The target is barstar (barnase inhibitor) from Kribbella: MSYELVFWQQSASQTLDPESIYQELMDERGSVPGLNDIPVDAFLDALVASFPGASREANGASEWLTWVSPTQRAGLEVTWSRHHLRADCRGMSGDNMNRIVNVAIGLGCPLYDPQVGERFAFDGH

The starting design is an 87-residue minibinder: MKTLVQKDKNGKVILEMEYEPGKPVDKEKREKIIKAIYKMMKEVGIPITDEARRIFEEEMSSDELIQTVLQLEILQNLRKNGMKPVN

Modelled complex:
Amino acid sequence: MSYELVFWQQSASQTLDPESIYQELMDERGSVPGLNDIPVDAFLDALVASFPGASREANGASEWLTWVSPTQRAGLEVTWSRHHLRADCRGMSGDNMNRIVNVAIGLGCPLYDPQVGERFAFDGH
Amino acid sequence: MKTLVQKDKNGKVILEMEYEPGKPVDKEKREKIIKAIYKMMKEVGIPITDEARRIFEEEMSSDELIQTVLQLEILQNLRKNGMKPVN
């Protein structure tokens, strides 16, 4: 069972629907006007603090964060850009996924949930 | 082997079970999962239509029902934090 969570901040003037933004972010060309820079290093630091044993890995120019639960039954892979962070959650509980969501909320990065096709934010964001 | 734990809005555990991804759960476990889905839907204010009942009870696989539980758990947390669906 996998579950994808995507986080980005956007300007108040952004008019594209969330699914269009998501598809553009997943494209290799990956730049969407009207998105704000996210605090990637703070986000990653908080994720490492929330998931002991997480490590940053690299292969050439690519870099990602991985975590595997102590029982090896759950896993997390995180990728990012200056404009978004994507968490790929495999076998994770709702509590564990909500730890990721809560980190993002604390850093002002609203959630896009591709499984339901909806973005969740505070009013006006 | 994975563990599914579902809590109500007050943090009380209302469902706890073990399951194997990709393997159907037995009828008793399936009924417990569906009851937890209905309770969570009521707590987050999603109407339980006759079509939704038919889909959950007759059409969804065990994996799809478990994913629905996880979706509702995330939605409950988002609502606690004042986050709402936006365009």

The site combines a target helix carrying G94, D95, M97, N98, N102 and I105 with strand residues including Y3, L111 and F120. The binder lays its third helix across this surface, runs its C-terminal tail along target R119 to F122, and brings its first strand near target R73 and G91. All structures are computed, and every effect on binding is a prediction from the modelled interface rather than a measurement. Each step makes one substitution in the parent sequence, meaning the best design so far.

Step 1 is L78I, in the binder's third helix. The takeaway is that predicted binding holds steady. Leucine rests against target L111 and F120, and isoleucine reaches the same residues. This hydrophobic patch seems to accept a change in branching when the volume stays the same. The parent sequence keeps L78.

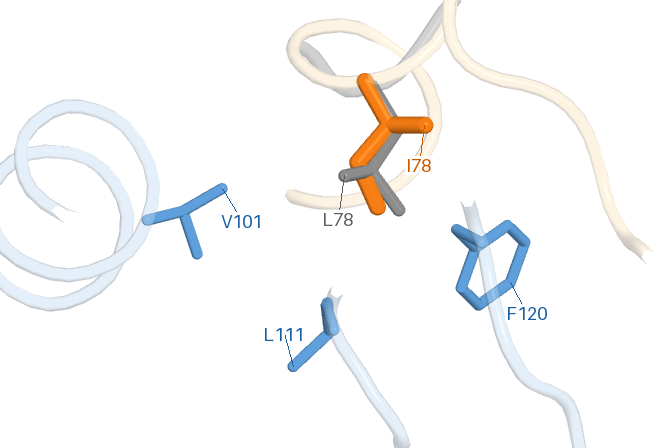
Binder L78I beside target V101, L111 and F120, with the old side chain gray, the new one orange and target residues blue. The close-ups each come from a single predicted structure, whose polar contacts are dashed; the text counts only contacts that most of the models share.

Step 2 tries L78F at the same position. Relative to the parent sequence, it greatly weakens the predicted association. The variant cannot be placed reliably on the target, so there are no new contacts to interpret. A plausible inference is that the rigid aromatic ring is too large for the space leucine fills against target L111 and F120. Leucine stays.

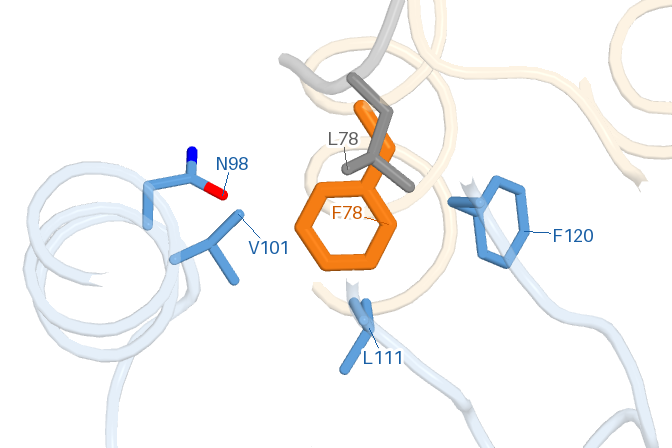
Binder L78F with target N98, V101, L111 and F120.

Step 3 makes M83V in the binder's tail. Carrying it, the binder is expected to attach about as firmly as before. Methionine spreads across target I105, P110, F120, A121 and F122, while the shorter valine reaches only F120 and F122. Binder K84 also loses its backbone hydrogen bond to target A121, and binder L78 and V86 stop packing against target L111 and R119, respectively. Binder L70 gains contact with target Y3, but the contacts do not really explain why the losses cost so little. M83 is retained.

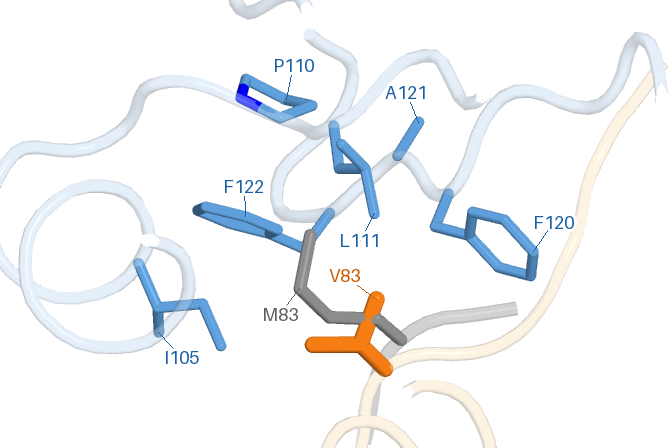
Binder M83V among target I105, P110, L111, F120, A121 and F122.

Step 4 is K84H, one residue further along the tail. Of the parent sequence and this variant, neither is predicted to be the better binder. Both residues make a backbone-to-backbone hydrogen bond with target A121, an interaction that need not depend on the side chain. K84 remains.

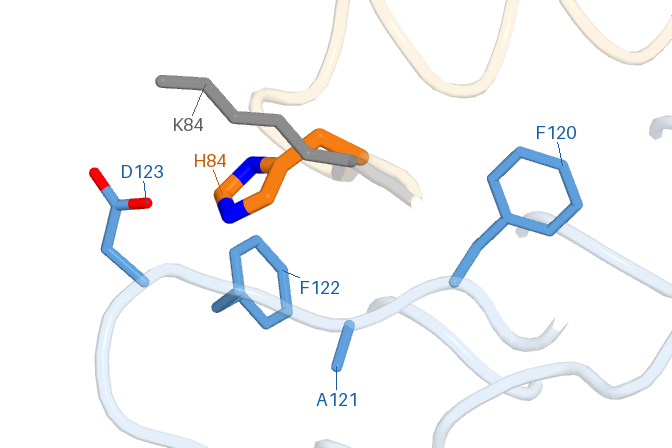
Binder K84H near target F120, A121, F122 and D123.

Step 5 introduces E73S in the third helix. The takeaway here is that predicted binding improves. Glutamate lies against target G94 and hydrogen bonds to the backbone of target D95, which puts its negative charge near that aspartate. Serine gives up those contacts, keeps the backbone hydrogen bond to target N98 and adds a side-chain bond to it. Elsewhere, binder L70 gains target Y3 and binder Q67 loses target M1. Relief of charge repulsion and a better fit for a small polar group may both contribute. E73S enters the parent sequence.

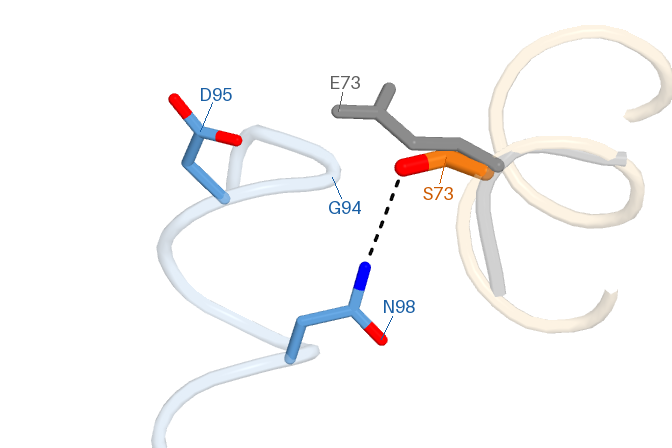
Binder E73S facing target G94, D95 and N98.

Step 6 places P85K in the tail. Relative to the parent sequence, the modelled association is essentially unaltered. Proline sits against target F120. Lysine preserves that contact and extends to target E118, forming a salt bridge, while binder M83 loses touch with target P110. Surface salt bridges often yield little because both charges are already well hydrated, which may apply here. P85 stays.

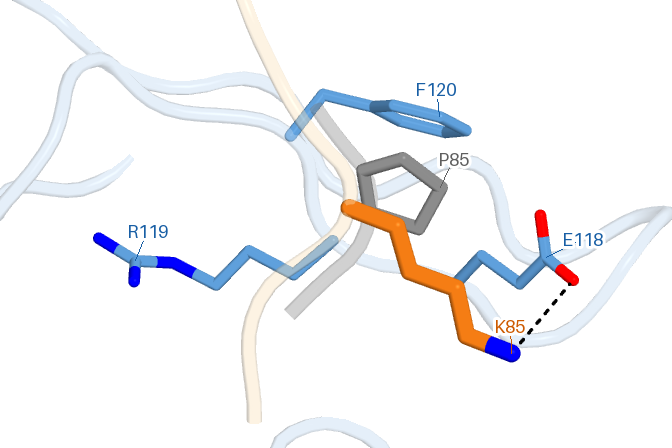
Binder P85K alongside target E118, R119 and F120.

Step 7 is K2R, in the binder's first strand. With this substitution, the binder is predicted to attach with about equal firmness. Arginine repeats what lysine does, hydrogen bonding to the backbone of target R73 and lying against R73 and G91. One long, positive side chain appears to stand in for the other, and the substitution is not kept.

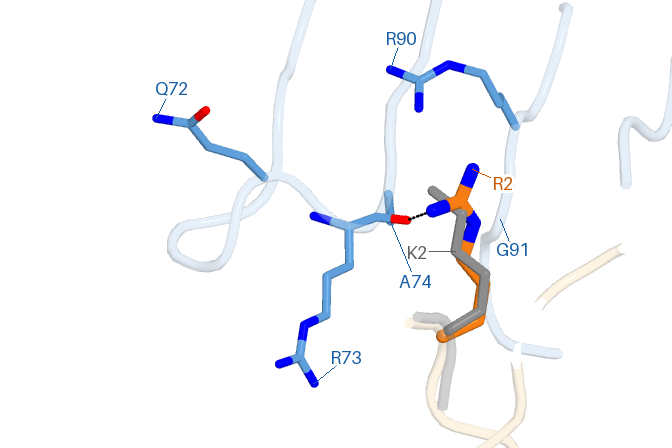
Binder K2R with target Q72, R73, A74, R90 and G91.

Step 8 returns to the third helix with L78A. Between the parent sequence and the variant, the better predicted binder is the parent. Alanine still touches target F120 but no longer reaches target L111, and binder M83 loses target P110. Taken with the isoleucine and phenylalanine results, this suggests a size window: a methyl group underfills the space and an aromatic ring overfills it. L78 is kept.

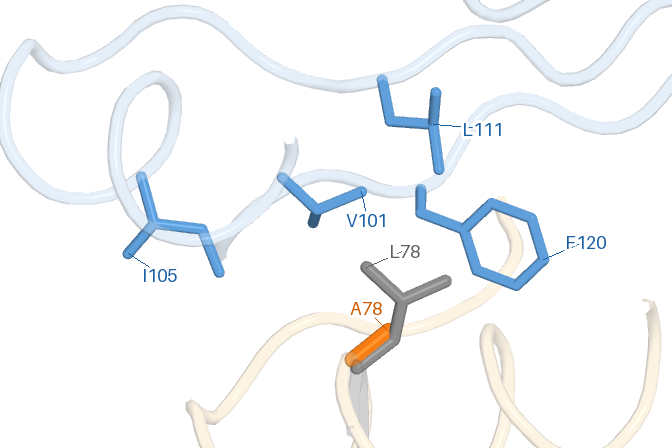
Binder L78A beside target V101, I105, L111 and F120.

Step 9 makes K84Q in the tail. The computed result is that binding holds steady. In the current parent sequence, lysine forms a salt bridge with target D123 as well as its backbone bond with target A121. Glutamine retains only the backbone bond, as seen with histidine, so the charge pair seems dispensable. The parent sequence is unchanged.

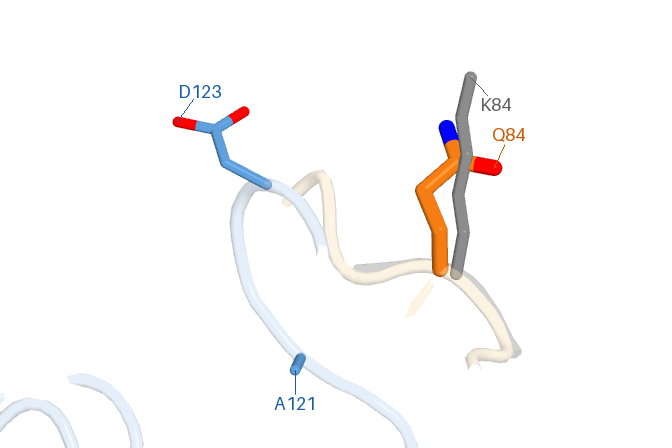
Binder K84Q near target A121 and D123.

Step 10 tries P85W next door. Compared with the parent sequence, it weakens the predicted association. Tryptophan keeps proline's contact with target F120 and adds one with target E118. Lysine touches the same residues without penalty, so losing proline is unlikely to be the whole cause. Perhaps a bulky ring shields the target's carboxylate from water without offering a compensating charge. Proline is retained.

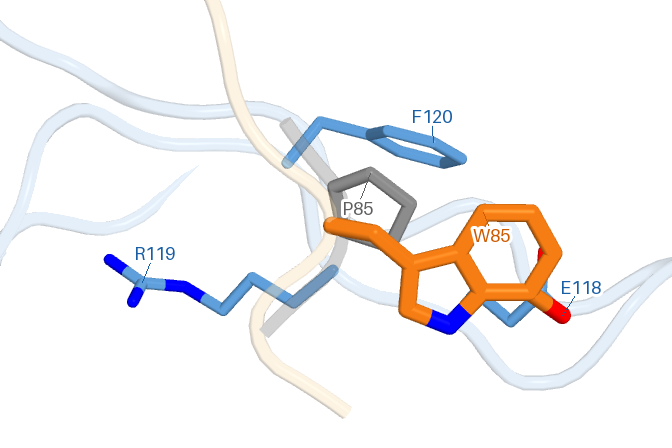
Binder P85W alongside target E118, R119 and F120.

Step 11 is E18D, in the binder's second strand. Carrying it, the binder is expected to hold the target about as firmly. Glutamate forms a salt bridge with target R73, whereas aspartate, a methylene shorter, makes no persistent contact with the target. This bridge apparently contributes little in this sequence. E18 stays.

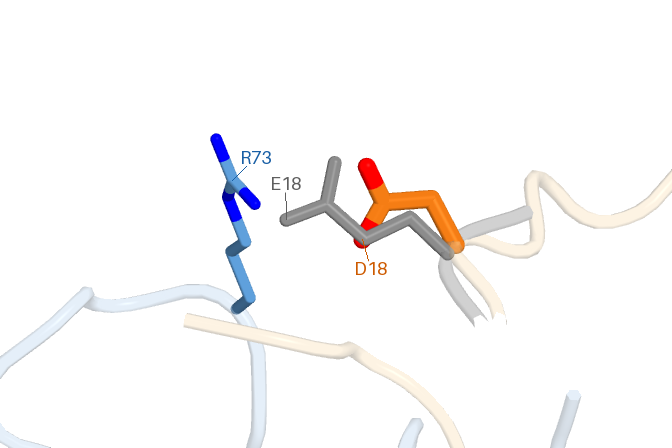
Binder E18D opposite target R73.

Step 12 puts N81Y near the end of the third helix. Neither the variant nor the parent sequence comes out ahead in predicted binding. Asparagine touches target I105, and tyrosine covers both I105 and N102. There seems to be room for a ring here, but the wider contact brings no clear benefit, and N81 remains.

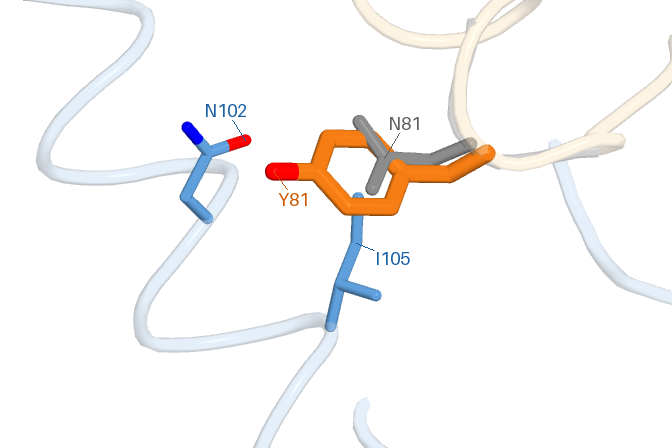
Binder N81Y against target N102 and I105.

Step 13 is Q71Y, also in the third helix. The takeaway is an improvement in predicted binding. Glutamine lies against target Y3 and V116, and tyrosine keeps both while adding a hydrogen bond to target E118. Binder Q67 also picks up target M1 and Q115. The ring probably gives the nonpolar surface a broader, more rigid partner while holding its hydroxyl within reach of the carboxylate. Q71Y joins E73S in the parent sequence.

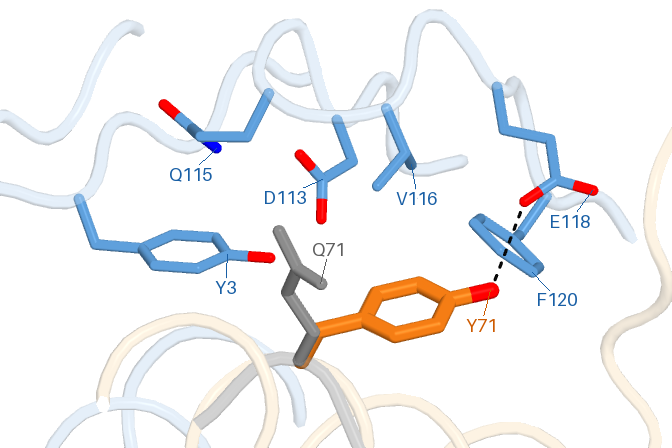
Binder Q71Y among target Y3, D113, Q115, V116, E118 and F120.

Step 14 revisits the third helix with S73N. Relative to the parent sequence, the modelled association weakens. Asparagine keeps serine's backbone and side-chain hydrogen bonds to target N98, but also presses against target G94, as glutamate does. Because asparagine is neutral, repulsion from target D95 cannot account for both results. Crowding near G94 is an inference that fits all the residues tried here. S73 is kept.

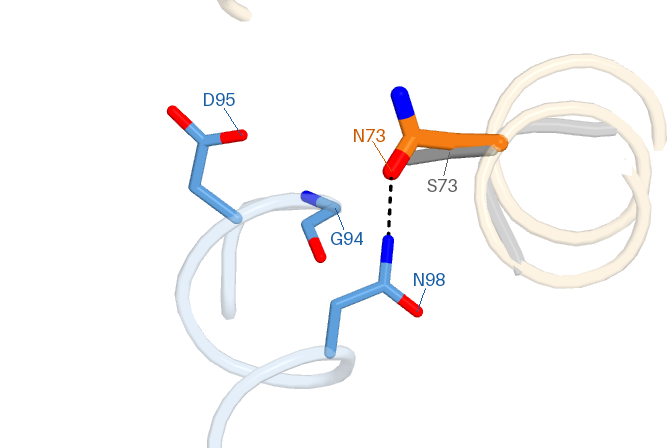
Binder S73N facing target G94, D95 and N98.

Step 15 makes K2T in the first strand. With threonine, the binder is predicted to attach with much the same firmness. Contact with target G91 survives, while lysine's packing against target R73 and its hydrogen bond to that residue's backbone disappear. Neither those interactions nor the positive charge appears necessary. The substitution is not carried forward.

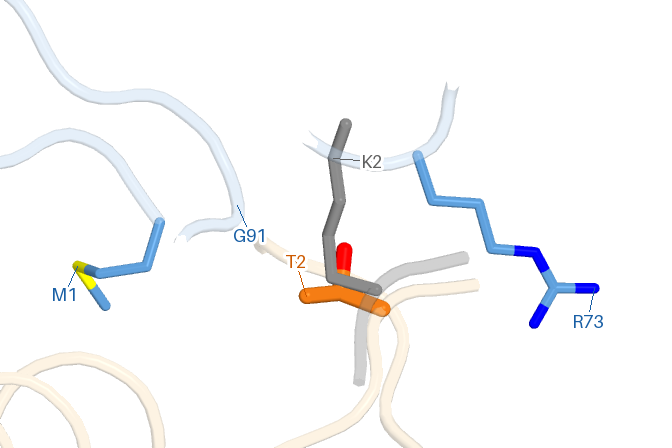
Binder K2T near target M1, R73 and G91.

Step 16 is Q67R, early in the third helix. Of the two sequences, parent and variant, the prediction favors neither. Both side chains lie along target M1, Y3 and Q115, and arginine finds no salt bridge partner. Their methylene groups probably provide similar packing. Q67 stays.

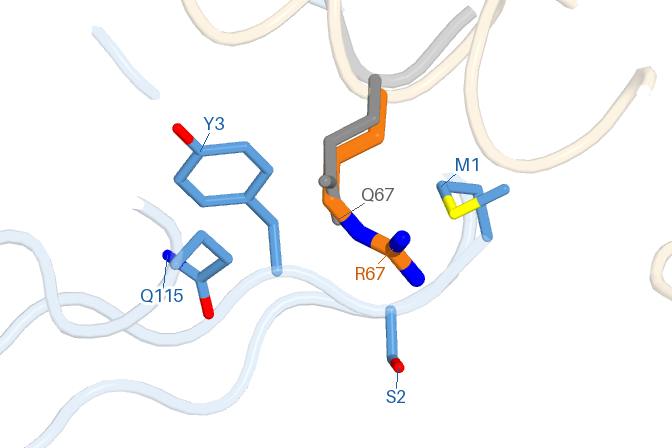
Binder Q67R with target M1, S2, Y3 and Q115.

Step 17 tries K2E in the first strand. The computed result is that binding improves. Glutamate gives up lysine's contacts with target R73, stays against target G91, and hydrogen bonds to the backbone of target M1 and G91. Binder Q67 loses target M1, and binder V86 loses target A121. Since arginine and threonine both behave like lysine, simply removing the positive charge seems insufficient. The gain may come from a carboxylate that accepts backbone hydrogen bonds in a neighborhood containing target arginines. K2E is added to the parent sequence.

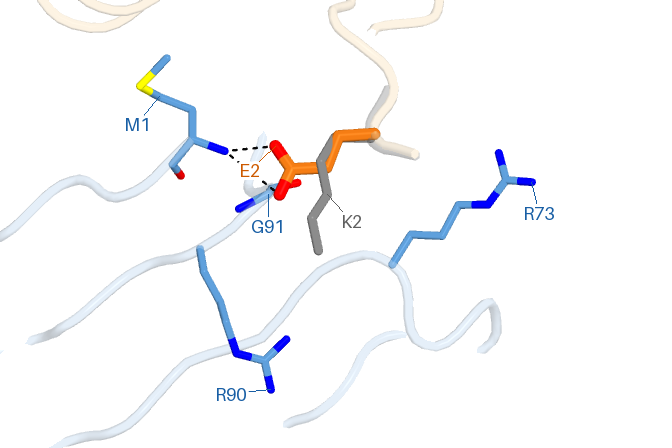
Binder K2E near target M1, R73, R90 and G91.

Step 18 places D63M near the start of the third helix. Relative to the parent sequence, it leaves the predicted association about the same. Aspartate and methionine both touch target M1, and the more hydrophobic residue brings no evident advantage. Binder E2 loses its hydrogen bond to the backbone of target G91, so that bond is either dispensable or offset by the methionine. D63 remains.

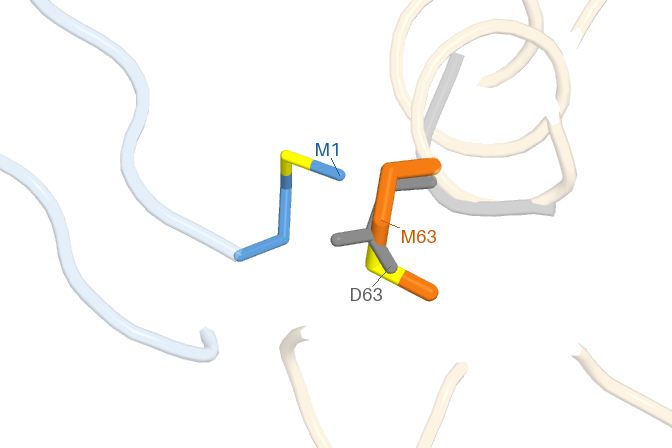
Binder D63M beside target M1.

The best design overall carries K2E, Q71Y and E73S. It is predicted to bind far better than the starting design, and its interface is modelled with confidence.

Its sequence is: METLVQKDKNGKVILEMEYEPGKPVDKEKREKIIKAIYKMMKEVGIPITDEARRIFEEEMSSDELIQTVLYLSILQNLRKNGMKPVN

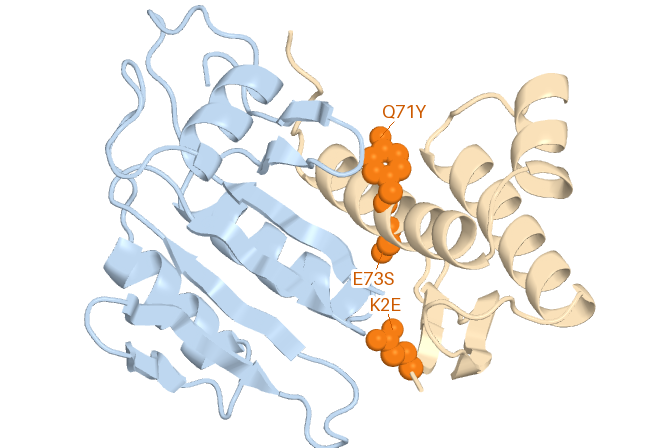
The whole final complex, with the target pale blue, the binder pale orange and the side chains that differ from the start as orange spheres.

The predictions favor a binder whose third helix covers the target's hydrophobic surface with well-sized side chains. Binder position 78 calls for leucine or isoleucine against target L111 and F120. Position 71 favors tyrosine, which rests on target Y3 and V116 and bonds to E118. Position 73 does best with a small polar residue, serine, that bonds to target N98 and stays clear of G94 and D95. Outside the helix, binder position 2 favors glutamate directed at the target backbone around M1 and G91.

The modelled interface also includes binder L70 and I74 on target Y3 and M97, binder L75 on target F120, and binder N77 bonded to target N98 and N102, although no step tests these positions. The tail pairs with target A121 and R119 through the backbone of binder K84 and V86. Binder positions 18, 63, 67, 81, 83 and 84 tolerate the substitutions tried, and making or breaking a peripheral salt bridge changes predicted binding little. The predictions argue against alanine and especially phenylalanine at binder position 78, glutamate or asparagine at 73, and tryptophan at 85.